Engineer: How does an antibody grip a surface where acidic side chains, costly to strip of water, lie among hydrophobic ones? The target is mouse mitochondrial cytochrome c oxidase subunit 5A.

Its sequence is: SHGSHETDEEFDARWVTYFNKPDIDAWELRKGMNTLVGYDLVPEPKIIDAALRACRRLNDFASAVRILEVVKDKAGPHKEIYPYVIQELRPTLNELGISTPEELGLDKV

The starting antibody Fv is: VH: QVQLVQSGAEVKKPGASVKVSCKGSGYTFTALYIHWVRQAPGQRLEWIGEIFVRISEPKYNQKFKGRVTLTVDISASTAYMELSSLRSEDTAVYYCARSPLGKALDIWGQGTLVTVSS VL: DVVMTQSPLSLPVTPGEPASISCRSSQSLLDIDGINKLNWYLQKPGQSPQLLIYGGSNRASGVPDRFSGSGSGTDFTLKISRVEAEDVGVYYCMQRLEYPNTFGQGTKVEIK

Folding the sequences together gives this model.
Amino acid sequence: SHGSHETDEEFDARWVTYFNKPDIDAWELRKGMNTLVGYDLVPEPKIIDAALRACRRLNDFASAVRILEVVKDKAGPHKEIYPYVIQELRPTLNELGISTPEELGLDKV
Amino acid sequence: QVQLVQSGAEVKKPGASVKVSCKGSGYTFTALYIHWVRQAPGQRLEWIGEIFVRISEPKYNQKFKGRVTLTVDISASTAYMELSSLRSEDTAVYYCARSPLGKALDIWGQGTLVTVSS
Amino acid sequence: DVVMTQSPLSLPVTPGEPASISCRSSQSLLDIDGINKLNWYLQKPGQSPQLLIYGGSNRASGVPDRFSGSGSGTDFTLKISRVEAEDVGVYYCMQRLEYPNTFGQGTKVEIK
Repeated sequence: SHGSHETDEEFDARWVTYFNKPDIDAWELRKGMNTLVGYDLVPEPKIIDAALRACRRLNDFASAVRILEVVKDKAGPHKEIYPYVIQELRPTLNELGISTPEELGLDKV
Repeated sequence: QVQLVQSGAEVKKPGASVKVSCKGSGYTFTALYIHWVRQAPGQRLEWIGEIFVRISEPKYNQKFKGRVTLTVDISASTAYMELSSLRSEDTAVYYCARSPLGKALDIWGQGTLVTVSS
Repeated sequence: DVVMTQSPLSLPVTPGEPASISCRSSQSLLDIDGINKLNWYLQKPGQSPQLLIYGGSNRASGVPDRFSGSGSGTDFTLKISRVEAEDVGVYYCMQRLEYPNTFGQGTKVEIK
């Protein structure tokens, strides 16, 4: 649930605001991601964009890669979602210098 | 207002085909799945399939054995379900429902009754 | 296909009393993200289904807190702490872990 009467748009805006906090610290980033992971949904690309930018401000690129892995996990049987999200985020990934797990070879065991 | 509006009731003979439309409004009709679910009288809900609108990529319940085709017209914000080789047991209410980025089916159409009788 | 089995199939209730509906799946619905891919729907008479619970235990927007979902793996329960007249209808569980997505038989809740 997003809350009793919260729309999807309000939910998305709230989370974008959360991660866009200019002075977000590492604890707040971790707490936000852990909370978001607990929902049964794939976060919209705009939320992920904000979270990745927060990772950049904190110089925490390992967390950025981990966020992308979470998106893949949250898609469940909808294997088309992750490529779509990566496509939407490609400008951001390039701007921030973030490699995907696949580009780093982390998706192979 | 976010909503899905379906085409009207259909009466068909065995062996015919039916095409049900599902028009979305109040949201961007691209980054979501449209699912189709039917309910025969007095019976459980039955999943027919889904289509990822952005790339027109469908998935089907094997039970329908190639009789169902899901398509979308993004410019018209409309999804379609076509069911061919109709049988009397296909008599049901057919629902469309949306799933933004694989979220739960949160908005359902009003349903379309398809009656198959000789 | 994942078989979803609900019990009871018919549940006559007195207003103000609790109700409990069971849903069992033929395989675990717990996904690698730690979330059970199990949803509950209510279909009121003459209406389309409406989402009540997603991910096993999360209430959908606008759903009263008298509704709760619990369970994990293969066994799930929907509880209504105090049934109201507006709660009548057929309750369905649905799994979305595997294709094809499948529903339980439904539990018809009615006032006795």

Analyst: All structures and binding effects here are computed predictions, not measurements. HC and LC mark the binder's heavy and light chains, numbered sequentially rather than by an antibody scheme.

Engineer: LC Asp33 lies against target Asp73, pairs with Lys74 and sits near Asp40. Does binding get worse or better with LC p.Asp33Phe?

Analyst: Far better, by prediction, making this design the reference for comparison. The CDR-L1 ring contacts target Val37, Val70, Asp73 and Lys74. Covering the valines and removing an acid from acidic surroundings probably outweigh the lost salt bridge.

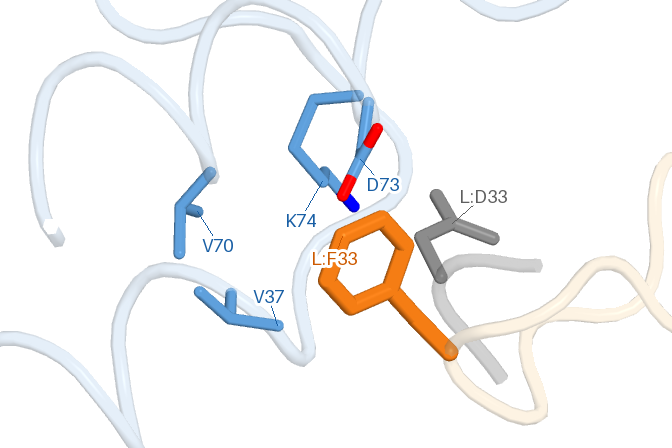
LC p.Asp33Phe is shown with the old side chain gray, the new one orange, and target Val37, Val70, Asp73 and Lys74 blue. These views use one predicted model apiece and draw its polar contacts as dashes; the text goes by what most predictions agree on, which may be fewer bonds.

Engineer: Consider HC p.Phe29Ser, p.Ile55Leu and p.Leu101Gly. Phe29 has no steady contact, Ile55 touches target Glu80, and Leu101 touches target Glu44, Ile81 and Tyr84. Which way does binding move?

Analyst: Sharply downward, in the model. No reliable pose emerges, so contacts cannot explain the drop or single out a substitution.

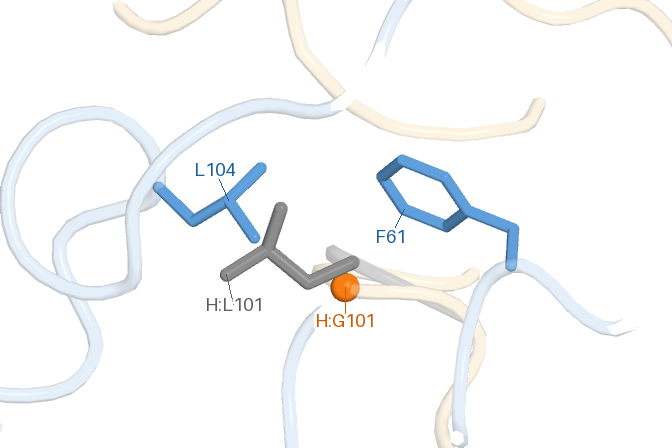
HC p.Leu101Gly is shown with target Phe61 and Leu104, the old binder laid onto the new pose.

Engineer: LC Lys37 pairs with target Asp40, and LC Tyr99 hydrogen-bonds to target His78. True or false: LC p.Lys37Ser with p.Tyr99Asn changes binding very little.

Analyst: False; predicted binding deteriorates greatly, and the binder's placement becomes uncertain. The shorter side chains may fail to reach those partners.

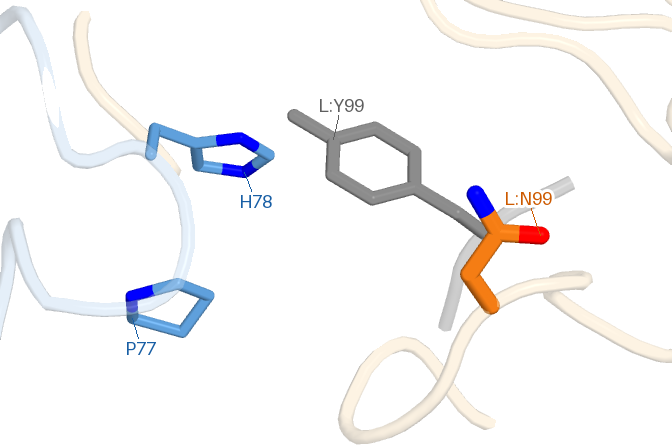
LC p.Tyr99Asn is shown with target Pro77 and His78.

Engineer: HC Ala31, in CDR-H1, touches target Tyr84. What happens with HC p.Ala31Leu?

Analyst: Predicted binding stays put. Leucine also reaches target Val42, Glu44, Pro45, Ile81 and Val85, but HC Leu101 loses target Glu44 and Tyr84. The leucines may compete for one patch.

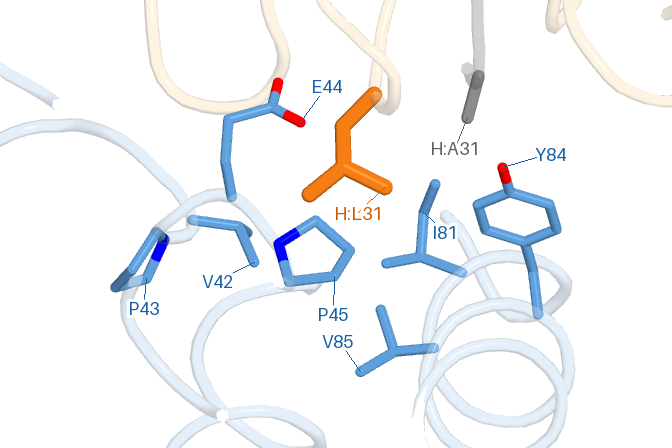
HC p.Ala31Leu is shown with target Val42, Glu44, Pro45 and Tyr84.

Engineer: In CDR-H3, HC Pro100 has no steady contact, while HC Lys103 pairs with target Asp8 and touches Leu41. Does HC p.Pro100Arg with p.Lys103Ser give the target a stronger partner?

Analyst: Yes, a far stronger one by prediction, and both join the reference. Arg100 forms salt bridges with target Asp8, Asp12 and Glu44, Ser103 keeps target Leu41, and HC Arg98 pairs with target Asp8. Arginine's broad charged group plausibly suits this acid cluster, though neither substitution is tested alone.

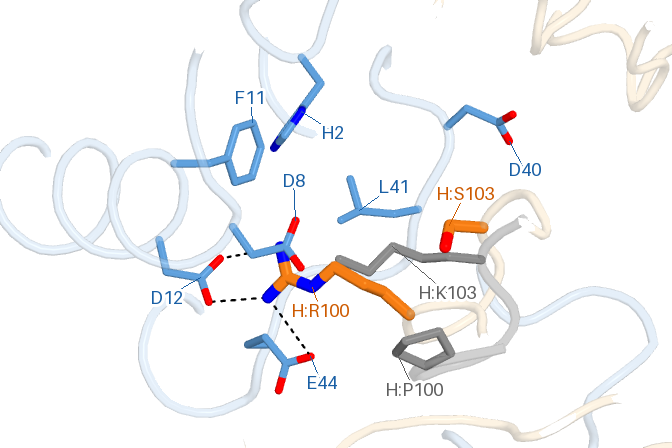
HC p.Pro100Arg and p.Lys103Ser are shown with target Asp8, Asp12, Leu41 and Glu44.

Engineer: HC Tyr33 hydrogen-bonds to target Glu80 and rests against Ile81. Is binding worse or better with HC p.Tyr33His?

Analyst: Neither, the model suggests. Histidine keeps both interactions and touches target His78, so a smaller polar ring apparently suffices. The reference keeps tyrosine.

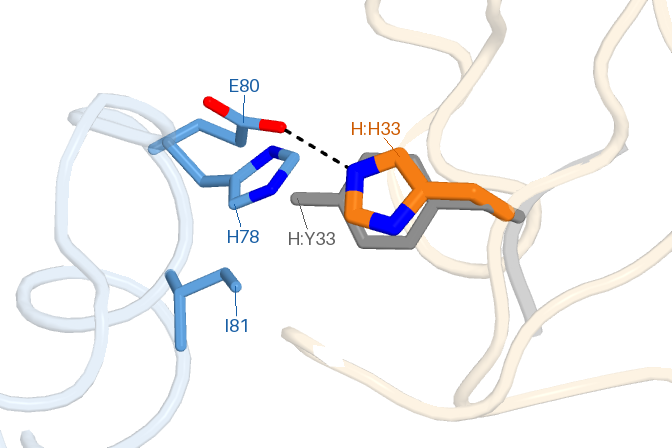
HC p.Tyr33His is shown with target His78, Glu80 and Ile81.

Engineer: Take HC p.Glu57Val, HC p.Leu101Gly and LC p.Tyr99Leu. Glu57 adjoins target Glu80, Leu101 touches target Ile81 and bonds to the Val42 backbone, and Tyr99 meets target Pro77 and His78. Which direction does binding take?

Analyst: Downward: predicted binding deteriorates. Valine has no steady contact, glycine keeps only the backbone bond, and leucine keeps only target Pro77. HC Arg54 also loses its salt bridge to target Glu88. These losses may add up.

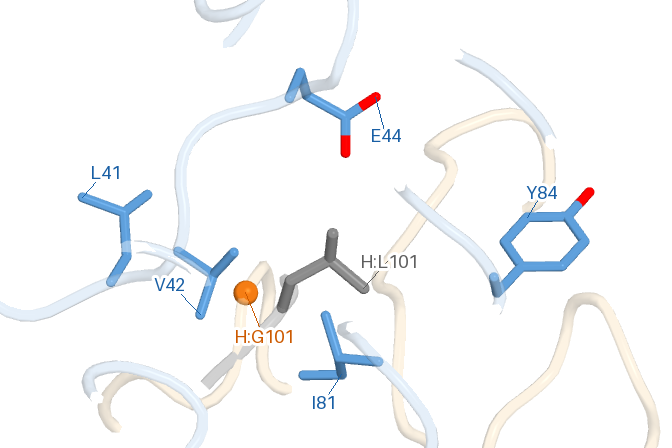
HC p.Leu101Gly is shown with target Val42, Ile81 and Tyr84.

Engineer: HC Ser103 touches target Leu41, and LC Lys37 pairs with target Asp40. True or false: HC p.Ser103Val with LC p.Lys37Asp makes little difference.

Analyst: False; computed binding falls steeply, with no dependable pose. An aspartate facing target Asp40 would probably repel it, although the valine may contribute.

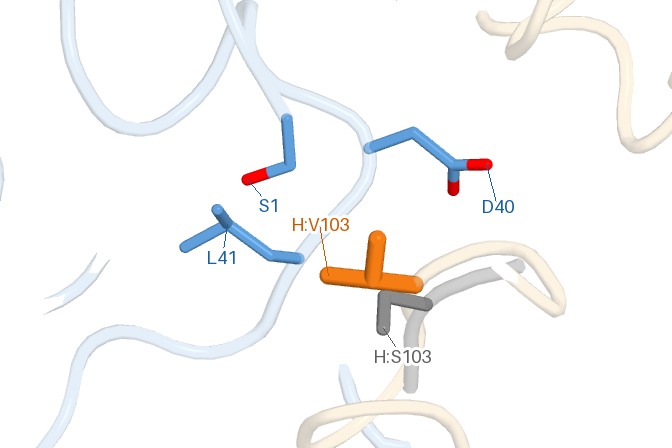
HC p.Ser103Val is shown with target Ser1, Asp40 and Leu41.

Engineer: HC Phe52 lies against target Glu80 and Tyr84, and HC Leu101 meets target Val42 and Ile81. What happens with HC p.Phe52Lys and p.Leu101Met?

Analyst: Modelled binding holds about level. Lysine keeps target Tyr84, and methionine spreads across target Val42, Glu44, Ile81, Tyr84 and Val85. HC Arg100 loses some packing and HC Arg54 its salt bridge, perhaps offsetting that coverage.

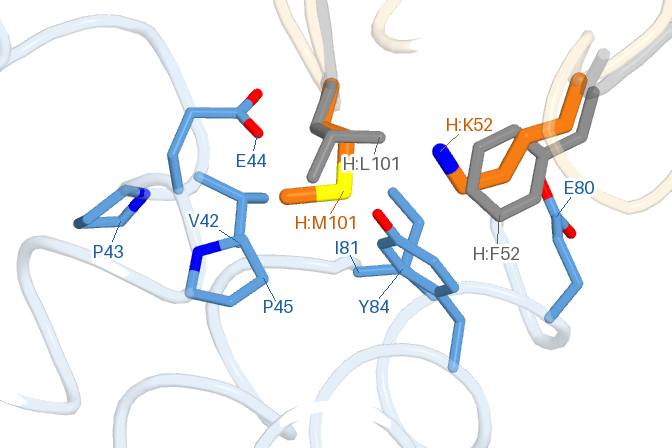
HC p.Leu101Met and p.Phe52Lys are shown with target Val42, Glu44, Glu80, Ile81 and Tyr84.

Engineer: Does HC p.Leu101Ala alone, trimming that leucine beside target Val42 and Ile81, make a stronger partner?

Analyst: No, an equivalent one is predicted. Alanine touches both residues and keeps the backbone bond, suggesting that a long side chain is optional.

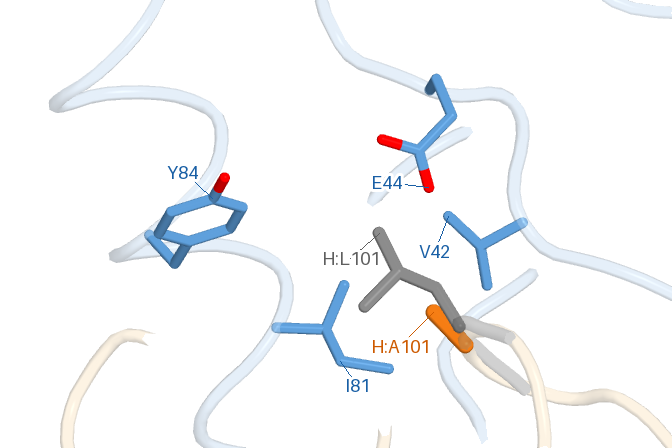
HC p.Leu101Ala is shown with target Val42, Glu44, Ile81 and Tyr84.

Engineer: Consider LC p.Ile32Lys, p.Arg96Tyr and p.Tyr99Leu. Ile32 touches target Asp73, Arg96 pairs with target Asp40, and Tyr99 meets target Pro77 and His78. Worse or better?

Analyst: Most likely neither, by prediction. Lysine pairs with Asp73, the new tyrosine hydrogen-bonds to Asp40, and leucine keeps only Pro77. The new interactions may balance those lost.

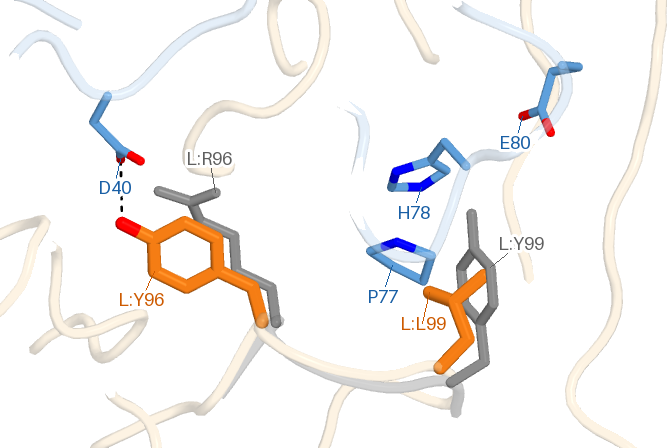
LC p.Tyr99Leu and p.Arg96Tyr are shown with target Asp40, Pro77 and His78.

Engineer: Take HC p.Ala31Leu, HC p.Phe52Leu and LC p.Leu97Phe. Ala31 grazes target Glu44, Phe52 contacts target Glu80 and Tyr84, and Leu97 brushes target Pro77. Which way does binding go?

Analyst: Downward, in the model. Leu31 covers the target's Val42 and Tyr84 patch, but Leu52 hardly reaches its partners and Phe97 remains peripheral. HC Glu50, Arg54 and Ile55 also lose contacts, so a loosened CDR-H2 may be responsible.

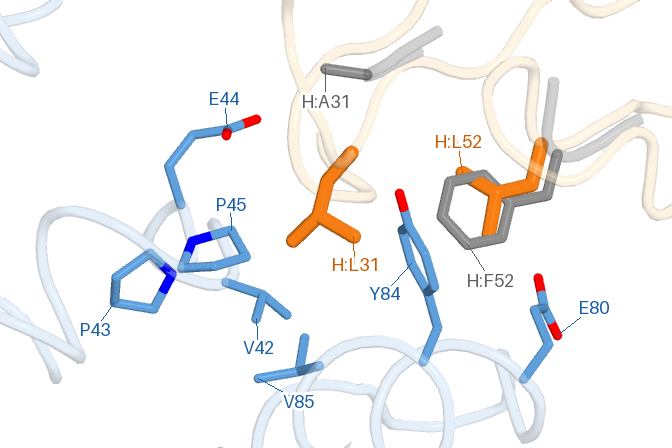
HC p.Ala31Leu and p.Phe52Leu are shown with target Val42, Glu44, Glu80 and Tyr84.

Engineer: Now HC p.Phe29Arg, HC p.Glu57Val and LC p.Leu97Phe. Phe29 lacks a steady partner, Glu57 adjoins target Glu80, and Leu97 skims target Pro77. True or false: binding changes very little.

Analyst: False, narrowly; predicted binding improves slightly, and all three enter the reference. Arg29 grazes target Glu9, Val57 rests against target Glu80, and Phe97 still only skims target Pro77. A less negative binder may suit this acidic surface, but no substitution earns individual credit.

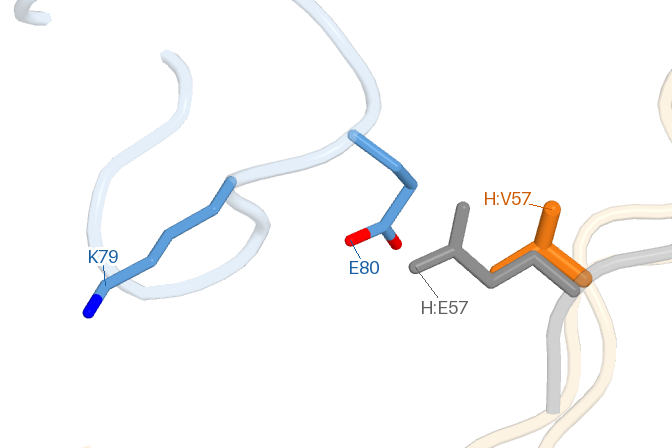
HC p.Glu57Val is shown with target Lys79 and Glu80.

Engineer: HC Ala31 now touches target Tyr84 and bonds through its backbone to Glu44, while HC Leu101 covers target Val42, Ile81 and Tyr84. What happens with HC p.Ala31Leu and p.Leu101Gly?

Analyst: Expected binding stays put. Leu31 covers target Val42, Glu44, Pro45 and Tyr84, glycine keeps the backbone bond to target Val42, and HC Arg29 pairs with target Glu9 and Asp12. These contacts may compensate for the missing side chain.

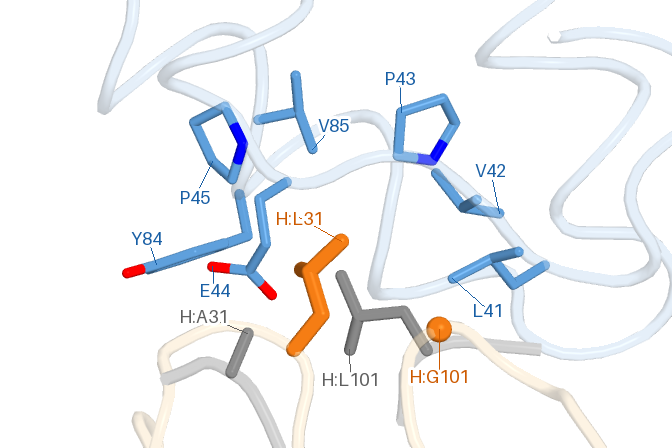
HC p.Ala31Leu and p.Leu101Gly are shown with target Val42, Glu44, Pro45 and Tyr84.

Engineer: Does HC p.Ala31Leu alone, replacing that alanine beside target Glu44 and Tyr84, give a stronger partner than this reference?

Analyst: No, a comparable one in the model. Leucine adds target Pro45, while HC Phe52 and Ile55 lose some packing. Extra bulk again seems merely to redistribute contacts.

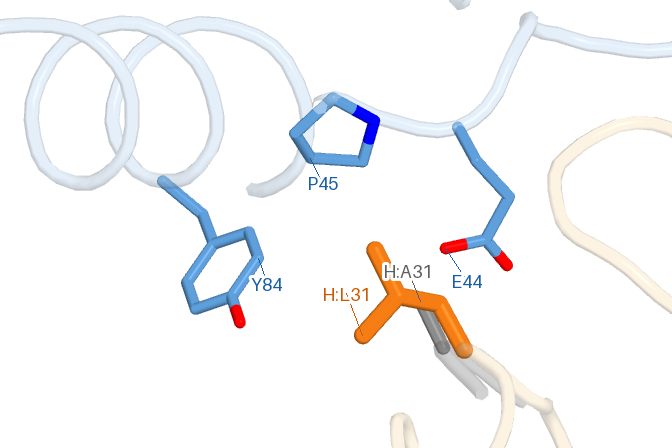
HC p.Ala31Leu is shown with target Glu44, Pro45 and Tyr84.

Engineer: Consider HC p.Arg29Gly, HC p.Leu105Ile and LC p.Ile32Ser. Arg29 grazes target Glu9, Leu105 has no steady contact, and Ile32 touches target Asp73. Worse or better?

Analyst: Neither, by prediction. None of the replacements holds a steady target contact, suggesting that the old side chains contribute little directly.

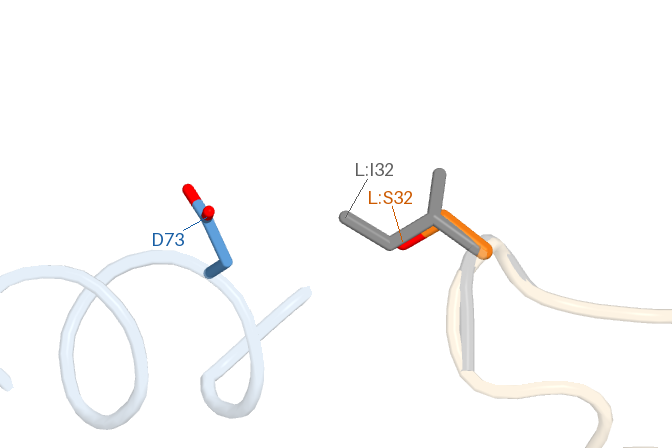
LC p.Ile32Ser is shown with target Asp73.

Engineer: Which design ranks highest overall?

Analyst: The one carrying HC p.Phe29Arg, p.Glu57Val, p.Pro100Arg and p.Lys103Ser with LC p.Asp33Phe and p.Leu97Phe. It is predicted to bind far better than the start, with a confidently modelled interface.

Its sequence is: VH: QVQLVQSGAEVKKPGASVKVSCKGSGYTRTALYIHWVRQAPGQRLEWIGEIFVRISVPKYNQKFKGRVTLTVDISASTAYMELSSLRSEDTAVYYCARSRLGSALDIWGQGTLVTVSS VL: DVVMTQSPLSLPVTPGEPASISCRSSQSLLDIFGINKLNWYLQKPGQSPQLLIYGGSNRASGVPDRFSGSGSGTDFTLKISRVEAEDVGVYYCMQRFEYPNTFGQGTKVEIK

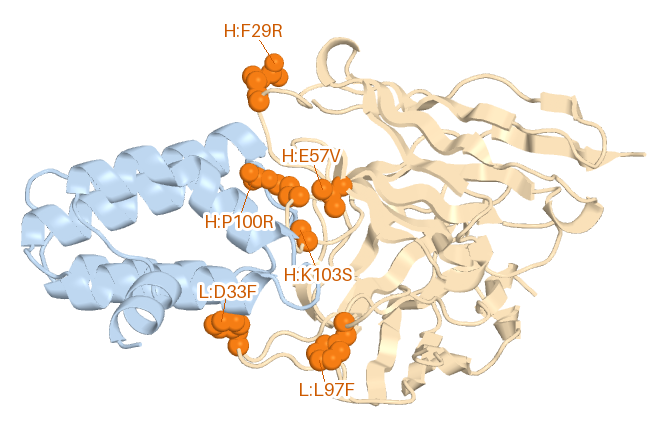
The whole complex is shown with the target pale blue, the binder pale orange, and side chains differing from the start as orange spheres.

Engineer: What does this target want from a binder?

Analyst: The predictions favor a hydrophobic ring at LC 33, over target Val37 and Val70, and well-placed positive charge. That means HC Arg98 and Arg100, accompanied by a small HC Ser103, at the target's Asp8, Asp12 and Glu44 cluster, and LC Lys37 at target Asp40.

They also favor a hydrogen-bonding ring at HC 33 and CDR-H2 seated against target Glu80 and Tyr84. HC 101 bonds through its backbone and accepts alanine or leucine, while enlarging HC 31 brings no predicted gain.

They argue against an acid at LC 33 and, judging only from combined substitutions, against replacing LC Lys37, putting leucine at HC 52, or leaving glycine at HC 101 without compensating packing nearby.